How a small helical binder meets a cystatin-domain protein

Our target is a cystatin domain-containing protein from the alga Guillardia theta, and the sequence shown may be one domain of it. The binder is a minibinder of 71 residues. The structures and the binding effects described here are all computed, not measured, and any of them may be wrong.

Target sequence: MMTGGAGAEQNVTAEEKSIVEKVWPEVLKQRQKEYVSYEPKTFKAQVVAGMNYFVKVMAKTASGEECFVLKIYKPLPHMGSDLQLSGIKESSASDAIEHF

Starting design: MTEEQRELLDIVLGAILYDPKEGLIMLREYMQQNGFSARQISRILRSFKDNGMSAEEIARVAKRIVEKHLQ

Computed backbone of the complex, before any changes:
Amino acid sequence: MMTGGAGAEQNVTAEEKSIVEKVWPEVLKQRQKEYVSYEPKTFKAQVVAGMNYFVKVMAKTASGEECFVLKIYKPLPHMGSDLQLSGIKESSASDAIEHF
Amino acid sequence: MTEEQRELLDIVLGAILYDPKEGLIMLREYMQQNGFSARQISRILRSFKDNGMSAEEIARVAKRIVEKHLQ
Repeated sequence: MMTGGAGAEQNVTAEEKSIVEKVWPEVLKQRQKEYVSYEPKTFKAQVVAGMNYFVKVMAKTASGEECFVLKIYKPLPHMGSDLQLSGIKESSASDAIEHF
Repeated sequence: MTEEQRELLDIVLGAILYDPKEGLIMLREYMQQNGFSARQISRILRSFKDNGMSAEEIARVAKRIVEKHLQ
């Protein structure tokens, strides 16, 4: 296994917000719904052959709110900058981020 | 240190040599994953900046620091 444990859960910065923005079209495609708004809140990072970002997002639909964690792979620098949405897991504001 | 820790360290050091900005982000997270305190990480990263170290110097020093810490 090439992974260590995930780092501590941290508040997102402009970096993680940008990462989520870039994958957001794929999030919409997979969840097959429209959101009024979304806000990335916290994240954990995990070093692999690249980086896995686990980002907790609060998102609003016309009828309510949802909370989920996005798993986003960022390749090593020499491999380009294509981010890959590799998973979405249901969560809540109070749940800790767990890697998956 | 485990073989997995060594393999990930080699990946991080290679990233530093290729793209120091991204490589240092990876190094920070690697150290956090491997039991360095926030204070230790901050001091290490600041020393690289304050001493104006090249990517090659950073990779060599980071390797030494991590290997000593994980012994």

How does the starting design sit? In the model, two of its helices share the work. On helix 1, Leu8 lies against the target's Val47 and Val48, Ile11 against Ala49 and Leu76, Ala15 against Pro77, and Tyr18 against Pro77 and His78. Asp19, in the loop that follows, also meets Pro77. On helix 2, Glu22 forms a salt bridge with the target's Lys74 and touches Pro77, though the target's Glu15, a like charge, is close by. Met26 rests on Gly50, Met51 and Leu76, and Glu29 on Ala45 and Met51. Gln33 touches Gly5, Ala6, Gln46 and Val47, and its side chain hydrogen-bonds to the backbone of Val47. Every mutation below is in the binder, and each mutant is compared with the template, the best design so far. At first, that is the starting design.

What happens if two side chains facing the Pro77 region become aromatic, Ala15Phe on helix 1 and Glu22Tyr on helix 2?

Prediction: the mutant is predicted to strongly destabilize the complex, so the template stays. Ala15 touches the target's Pro77, while Glu22 pairs with Lys74. Neither new side chain is placed with confidence. Tyrosine lacks glutamate's negative charge, so losing the salt bridge probably contributes, but the two mutations are not separated.

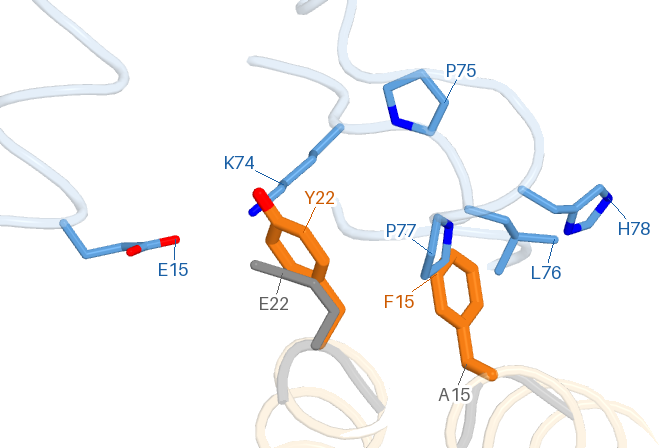
Ala15Phe and Glu22Tyr laid onto the earlier pose, old side chains gray and new ones orange, near the target's Lys74, Pro77 and His78 in blue. Dashes in these pictures mark polar contacts in a single prediction; some don't hold up in repeat predictions, and the text doesn't count them.

Suppose helix 1 carries Ala15Val and Tyr18Met instead. Does the complex notice?

Prediction: the mutant is predicted to leave the stability about the same, and the template is kept. Val15 still meets the target's Pro77. Met18 keeps His78 but loses Pro77, and Leu8 loses Val47. One reading is that a nonpolar side chain can stand in for another here at little cost.

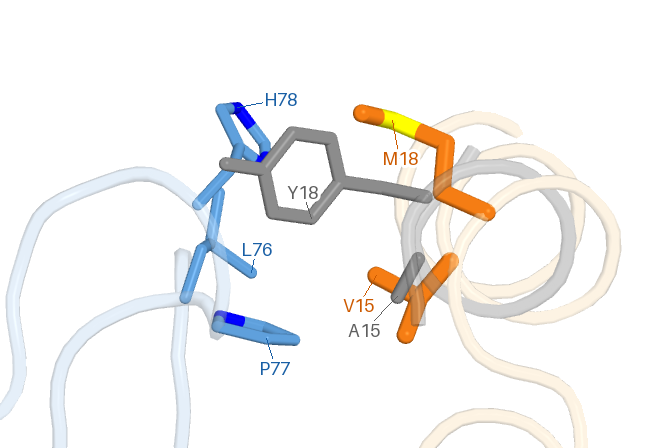
Ala15Val and Tyr18Met beside the target's Leu76, Pro77 and His78.

Now take Glu7Leu together with Ala15Gly, both on helix 1. Which way does the balance tip?

Prediction: this mutant is predicted to destabilize the complex, a plain loss rather than a large one, and it is set aside. Glu7 has no steady contact with the target, and Ala15 touches Pro77. Neither replacement has a reliable modelled position. Glycine has no side chain to offer Pro77, which may explain part of the loss.

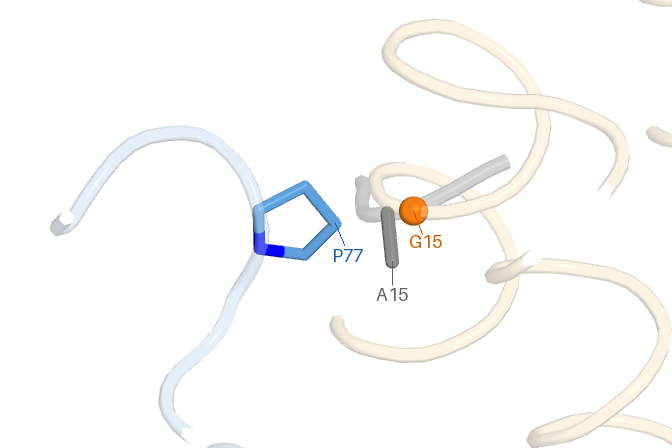
Ala15Gly near the target's Pro77.

On helix 2, what do Glu29Phe and Gln33Asn do together?

Prediction: they are predicted to strongly stabilize the complex, and both mutations enter the template. Glu29 lies against the target's Ala45 and Met51; Phe29 keeps both and adds Phe43. Asn33 gives up the broader contacts of Gln33, yet its side chain hydrogen-bonds to the backbone of Ala45 as well as Val47. A large nonpolar ring probably suits this nonpolar patch better than a charge, though the pair cannot be split.

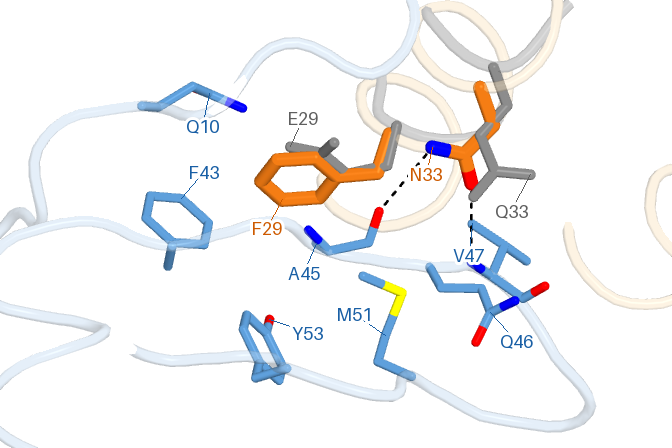
Glu29Phe and Gln33Asn among the target's Phe43, Ala45, Val47 and Met51.

Can charge replace aromatic rings toward the end of helix 2 and in the loop after it, with Tyr30Lys and Phe36Glu?

Prediction: the mutant is predicted to destabilize the complex by a large margin, and the template is unchanged. The contacts at stake are slight: Tyr30 grazes the target's Val47, and Phe36 grazes Gly4 and Gly5. The new side chains have no dependable placement. Swapping nonpolar surface for charge may be unfavorable, but such small contacts do not fully explain so large a loss.

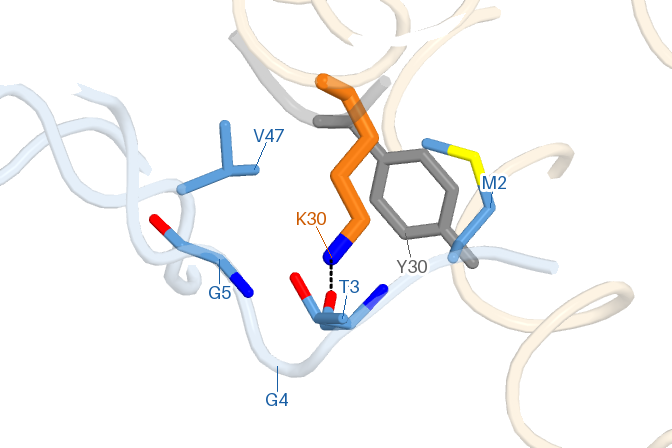
Tyr30Lys near the target's Gly4, Gly5 and Val47.

What if the loop gains a ring through Asp19Phe while helix 2 takes Phe29Tyr?

Prediction: a large destabilization of the complex is predicted, so the mutant goes no further. Phe19 adds the target's His78 to the Pro77 contact of Asp19, and Tyr29 keeps Phe43, Ala45 and Met51. Elsewhere, however, Ile11 loses Leu76, and both Ala15 and Tyr18 lose Pro77. The bulky Phe19 may disturb its neighbors, although Tyr29 also brings a polar hydroxyl to a nonpolar patch.

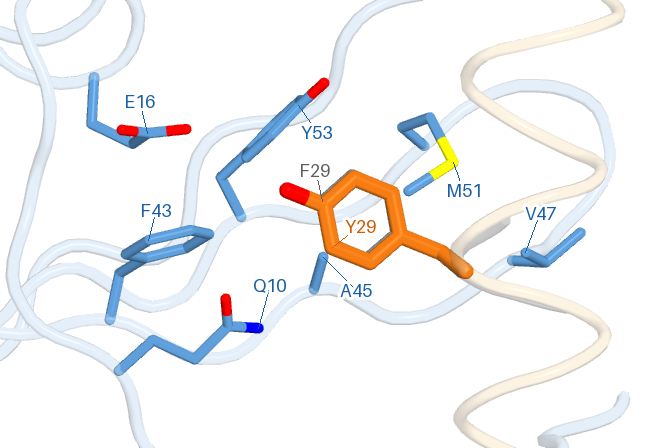
Phe29Tyr beside the target's Phe43, Ala45 and Met51.

Would Met26Tyr on helix 2, with Arg39Lys on helix 3, improve the fit?

Prediction: the mutant is predicted to strongly destabilize the complex, and the template holds. Met26 touches the target's Gly50, Met51 and Leu76. Tyr26 keeps all three, adds Pro77 and hydrogen-bonds to the backbone of Pro75, while Ala15 loses Pro77. Residue 39 has no steady target contact in either form. The extra contacts do not account for the loss; the larger, more rigid ring may simply fit less well.

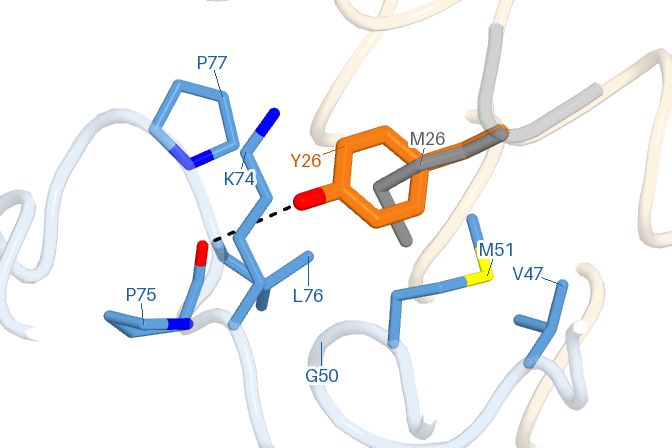
Met26Tyr near the target's Gly50, Met51, Pro75, Leu76 and Pro77.

How does helix 2 fare with Glu22Lys and Asn33Ser?

Prediction: it is predicted that this pair destabilizes the complex strongly, and neither mutation is kept. Glu22 makes the salt bridge with the target's Lys74, and Asn33 hydrogen-bonds to the backbone of Ala45 and Val47. Both replacements lack a confident position. Lysine puts a positive charge where a negative one pairs with Lys74, a likely source of repulsion, but serine's share is unknown.

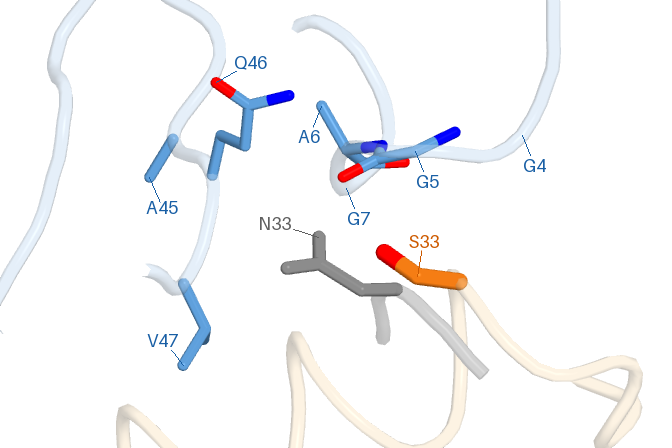
Asn33Ser near the target's Ala45, Gln46 and Val47.

Back on helix 1, what follows from Ala15Ile, made with Phe36Leu in the loop after helix 2?

Prediction: the mutant is predicted to stabilize the complex, a plain gain, and both mutations join the template. Ile15 keeps the target's Pro77 and adds Leu76. Leu36 gives up the slight contact Phe36 had with Gly4 and Gly5, and Leu8 loses Val47. The larger nonpolar side chain at 15 probably helps, though the two mutations are not tested apart.

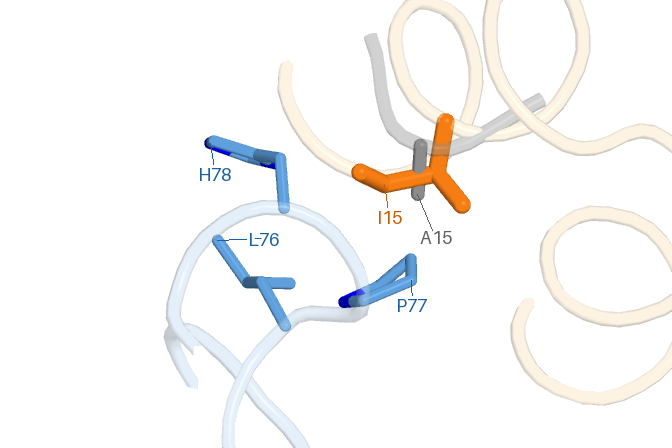
Ala15Ile against the target's Leu76 and Pro77.

What if two positions return to their starting residues, through Ile15Ala and Phe29Glu?

Prediction: the complex is predicted to be strongly destabilized, and the template keeps Ile15 and Phe29. Ala15 retains the target's Pro77 but loses Leu76. Glu29 gains a hydrogen bond to Gln10 and still meets Ala45 and Met51, but loses Phe43. Glu22 is again close to the like charge of the target's Glu15. Less nonpolar contact at both positions is a reasonable explanation.

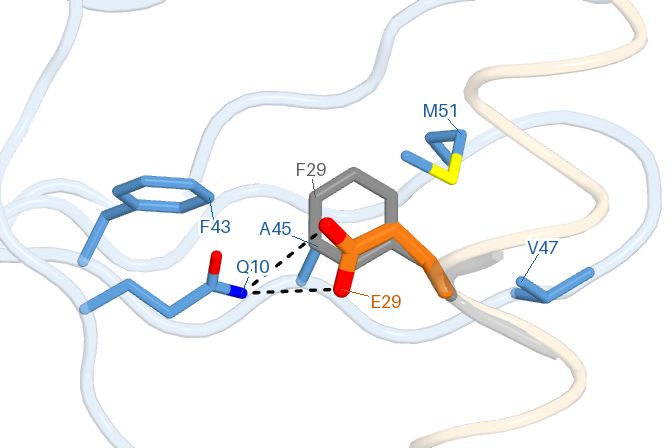
Phe29Glu near the target's Gln10, Phe43, Ala45 and Met51.

Can the interface take Tyr18Asn on helix 1 along with Asn33Leu on helix 2?

Prediction: the mutant is predicted to destabilize the complex strongly and is dropped. Tyr18 touches the target's Pro77 and His78, while Asn33 bonds to the backbone of Ala45 and Val47. Neither new side chain is modelled reliably. Leucine's side chain cannot form hydrogen bonds, which may matter here, but Tyr18Asn changes at the same time.

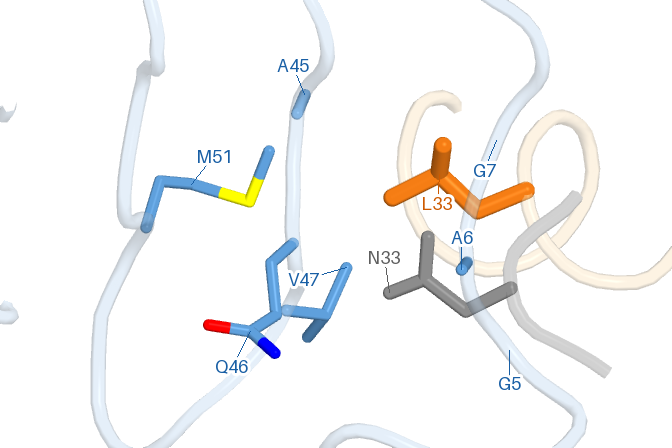
Asn33Leu near the target's Ala45, Gln46 and Val47.

And if the neighbors on helix 2 change together, as Gln32Asn and Asn33Leu?

Prediction: again the complex is predicted to lose a great deal of stability, and the template stands. Gln32 hydrogen-bonds to the target's Gln10, and Asn33 to the backbone of Ala45 and Val47. No trustworthy position emerges for either replacement. Leucine cannot replace the polar contacts of Asn33, while the shorter Asn32 may not reach as Gln32 does.

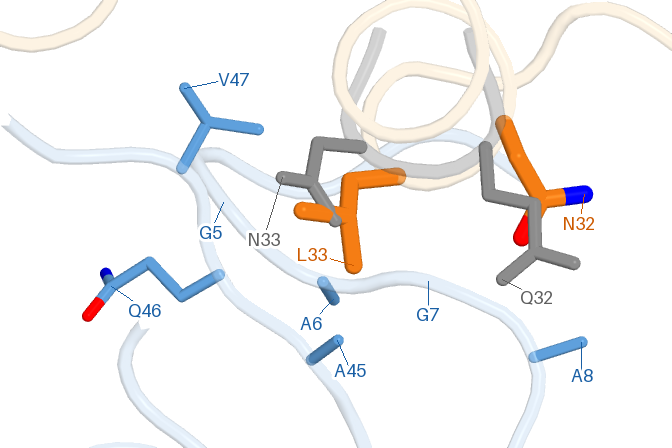
Gln32Asn and Asn33Leu near the target's Ala45, Gln46 and Val47.

How much depends on the ring at position 18? Consider Tyr18Ala with Ser37Gln.

Prediction: the mutant is predicted to leave the complex about as stable as before, so the template is not replaced. Tyr18 touches the target's Pro77 and His78; Ala18 has no steady contact, and neither does residue 37 before or after. The ring's contacts may therefore be worth little, unless Ser37Gln offsets their loss.

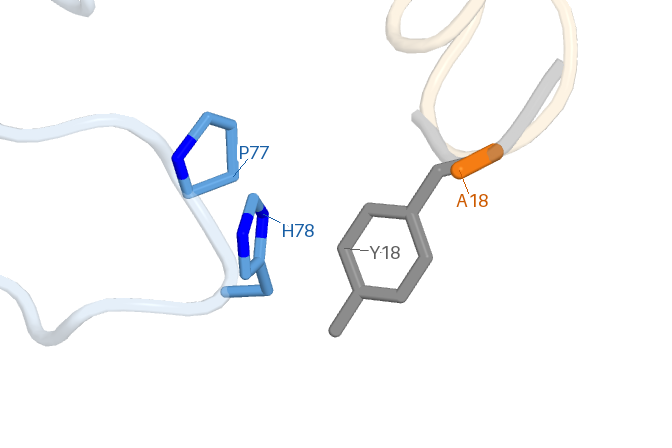
Tyr18Ala near the target's Pro77 and His78.

Do more contacts help near the end of helix 2, with Gln32His and Asn34Gln?

Prediction: the mutant is predicted to strongly destabilize the complex, and it is not adopted. Gln32's hydrogen bond to the target's Gln10 gives way to contacts between His32 and Gly7, Ala8 and Gln10. Gln34 grazes Ala6, where Asn34 has no steady contact, and Ile11 loses Ala49. Losing the polar bond may outweigh the added touching, but the pair leaves this open.

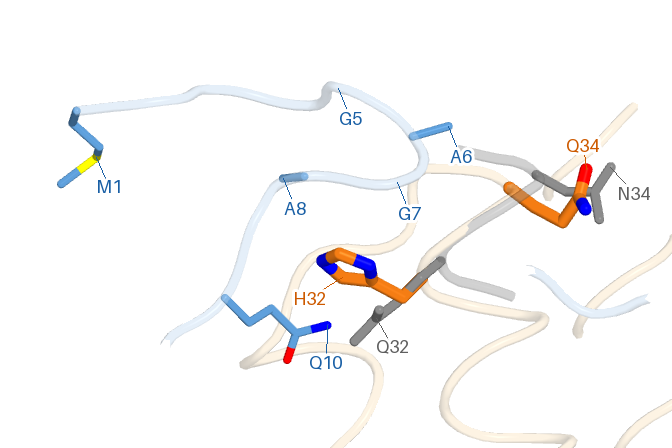
Gln32His and Asn34Gln near the target's Gly5, Ala6, Gly7, Ala8 and Gln10.

What of a residue with no steady target contact? Try Ile25Phe on helix 2, with Leu36Tyr in the following loop.

Prediction: a strong destabilization of the complex is predicted, leaving the template in place. Phe25 only grazes the target's Met51 and Tyr53, and residue 36 has no steady contact in either form. The target contacts do not explain the loss. Perhaps the larger side chain disturbs the binder itself.

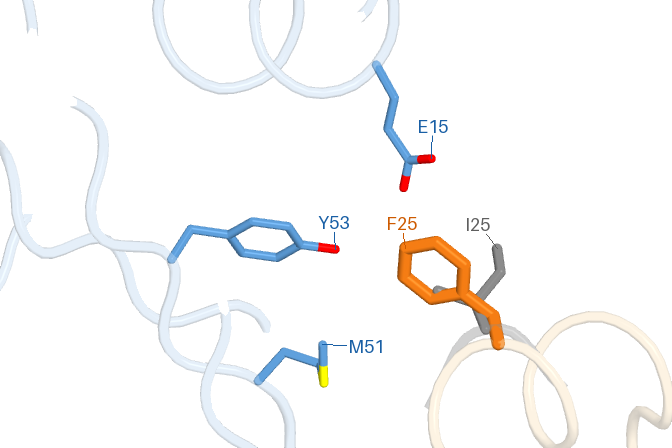
Ile25Phe near the target's Glu15, Met51 and Tyr53.

Is a smaller change at that position easier to bear, as Ile25Val with Gly35Asp?

Prediction: this mutant, too, is predicted to strongly destabilize the complex, and the template survives. Residue 25 has no steady target contact before or after, and Asp35 loses the slight contact of Gly35 with the target's Met2. These contacts explain little; a new charge in the loop may play a part.

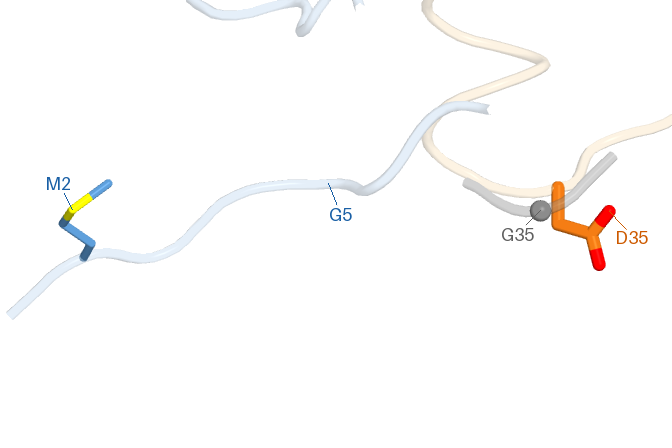
Gly35Asp near the target's Met2 and Gly5.

Finally, what do Glu22Trp and Asn33Leu do together on helix 2?

Prediction: the pair is predicted to strongly destabilize the complex, and neither mutation is carried forward. Glu22 has its salt bridge with the target's Lys74, and Asn33 its hydrogen bonds to the backbone of Ala45 and Val47. The replacements have no confident placement. Both are nonpolar or nearly so and cannot supply the same charge and polar bonding, a likely reason for the loss.

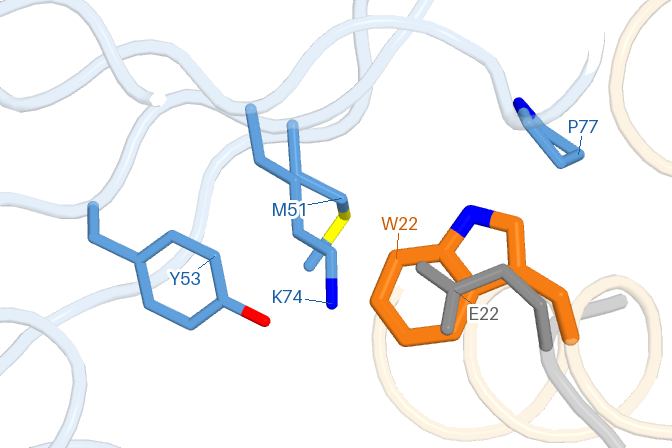
Glu22Trp near the target's Met51, Tyr53, Lys74 and Pro77.

The overall best is therefore the template carrying Ala15Ile, Glu29Phe, Gln33Asn and Phe36Leu. It is predicted to be far more stable in complex than the starting design, and its interface is modelled with confidence.

Final design: MTEEQRELLDIVLGIILYDPKEGLIMLRFYMQNNGLSARQISRILRSFKDNGMSAEEIARVAKRIVEKHLQ

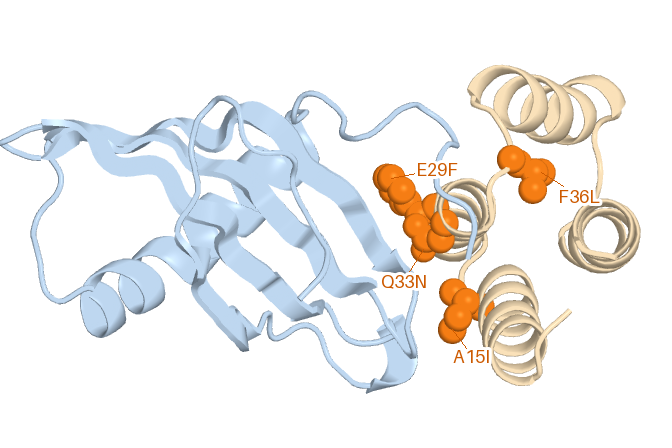
The whole final complex, target pale blue and binder pale orange, with side chains that differ from the start as orange spheres.

What, then, does this target want from a binder? The predictions favor a nonpolar face on helix 1, where Leu8, Ile11 and Ile15 meet the target's Val48, Ala49, Leu76 and Pro77. At 15, a mid-sized branched side chain looks best: valine is neutral, while the mutants with glycine or phenylalanine do worse, each alongside another mutation. Position 18 appears tolerant, since methionine and alanine change little, though the mutant with asparagine there fares badly.

On helix 2, the predictions favor a negative charge at 22 to pair with Lys74; tyrosine, lysine and tryptophan all appear in losing mutants. They favor Met26 over tyrosine, and phenylalanine at 29 against Phe43, Ala45 and Met51. They also favor polar Gln32 facing Gln10, and Asn33 bonding to the backbone of Ala45 and Val47, where serine and leucine appear only in losing mutants. Ile25 is best left alone, even without a steady target contact. Because every mutant here changes two positions, these lessons are leanings, not proofs. The broadest caution is that added contacts, as with Tyr26 or His32, do not guarantee a better predicted complex.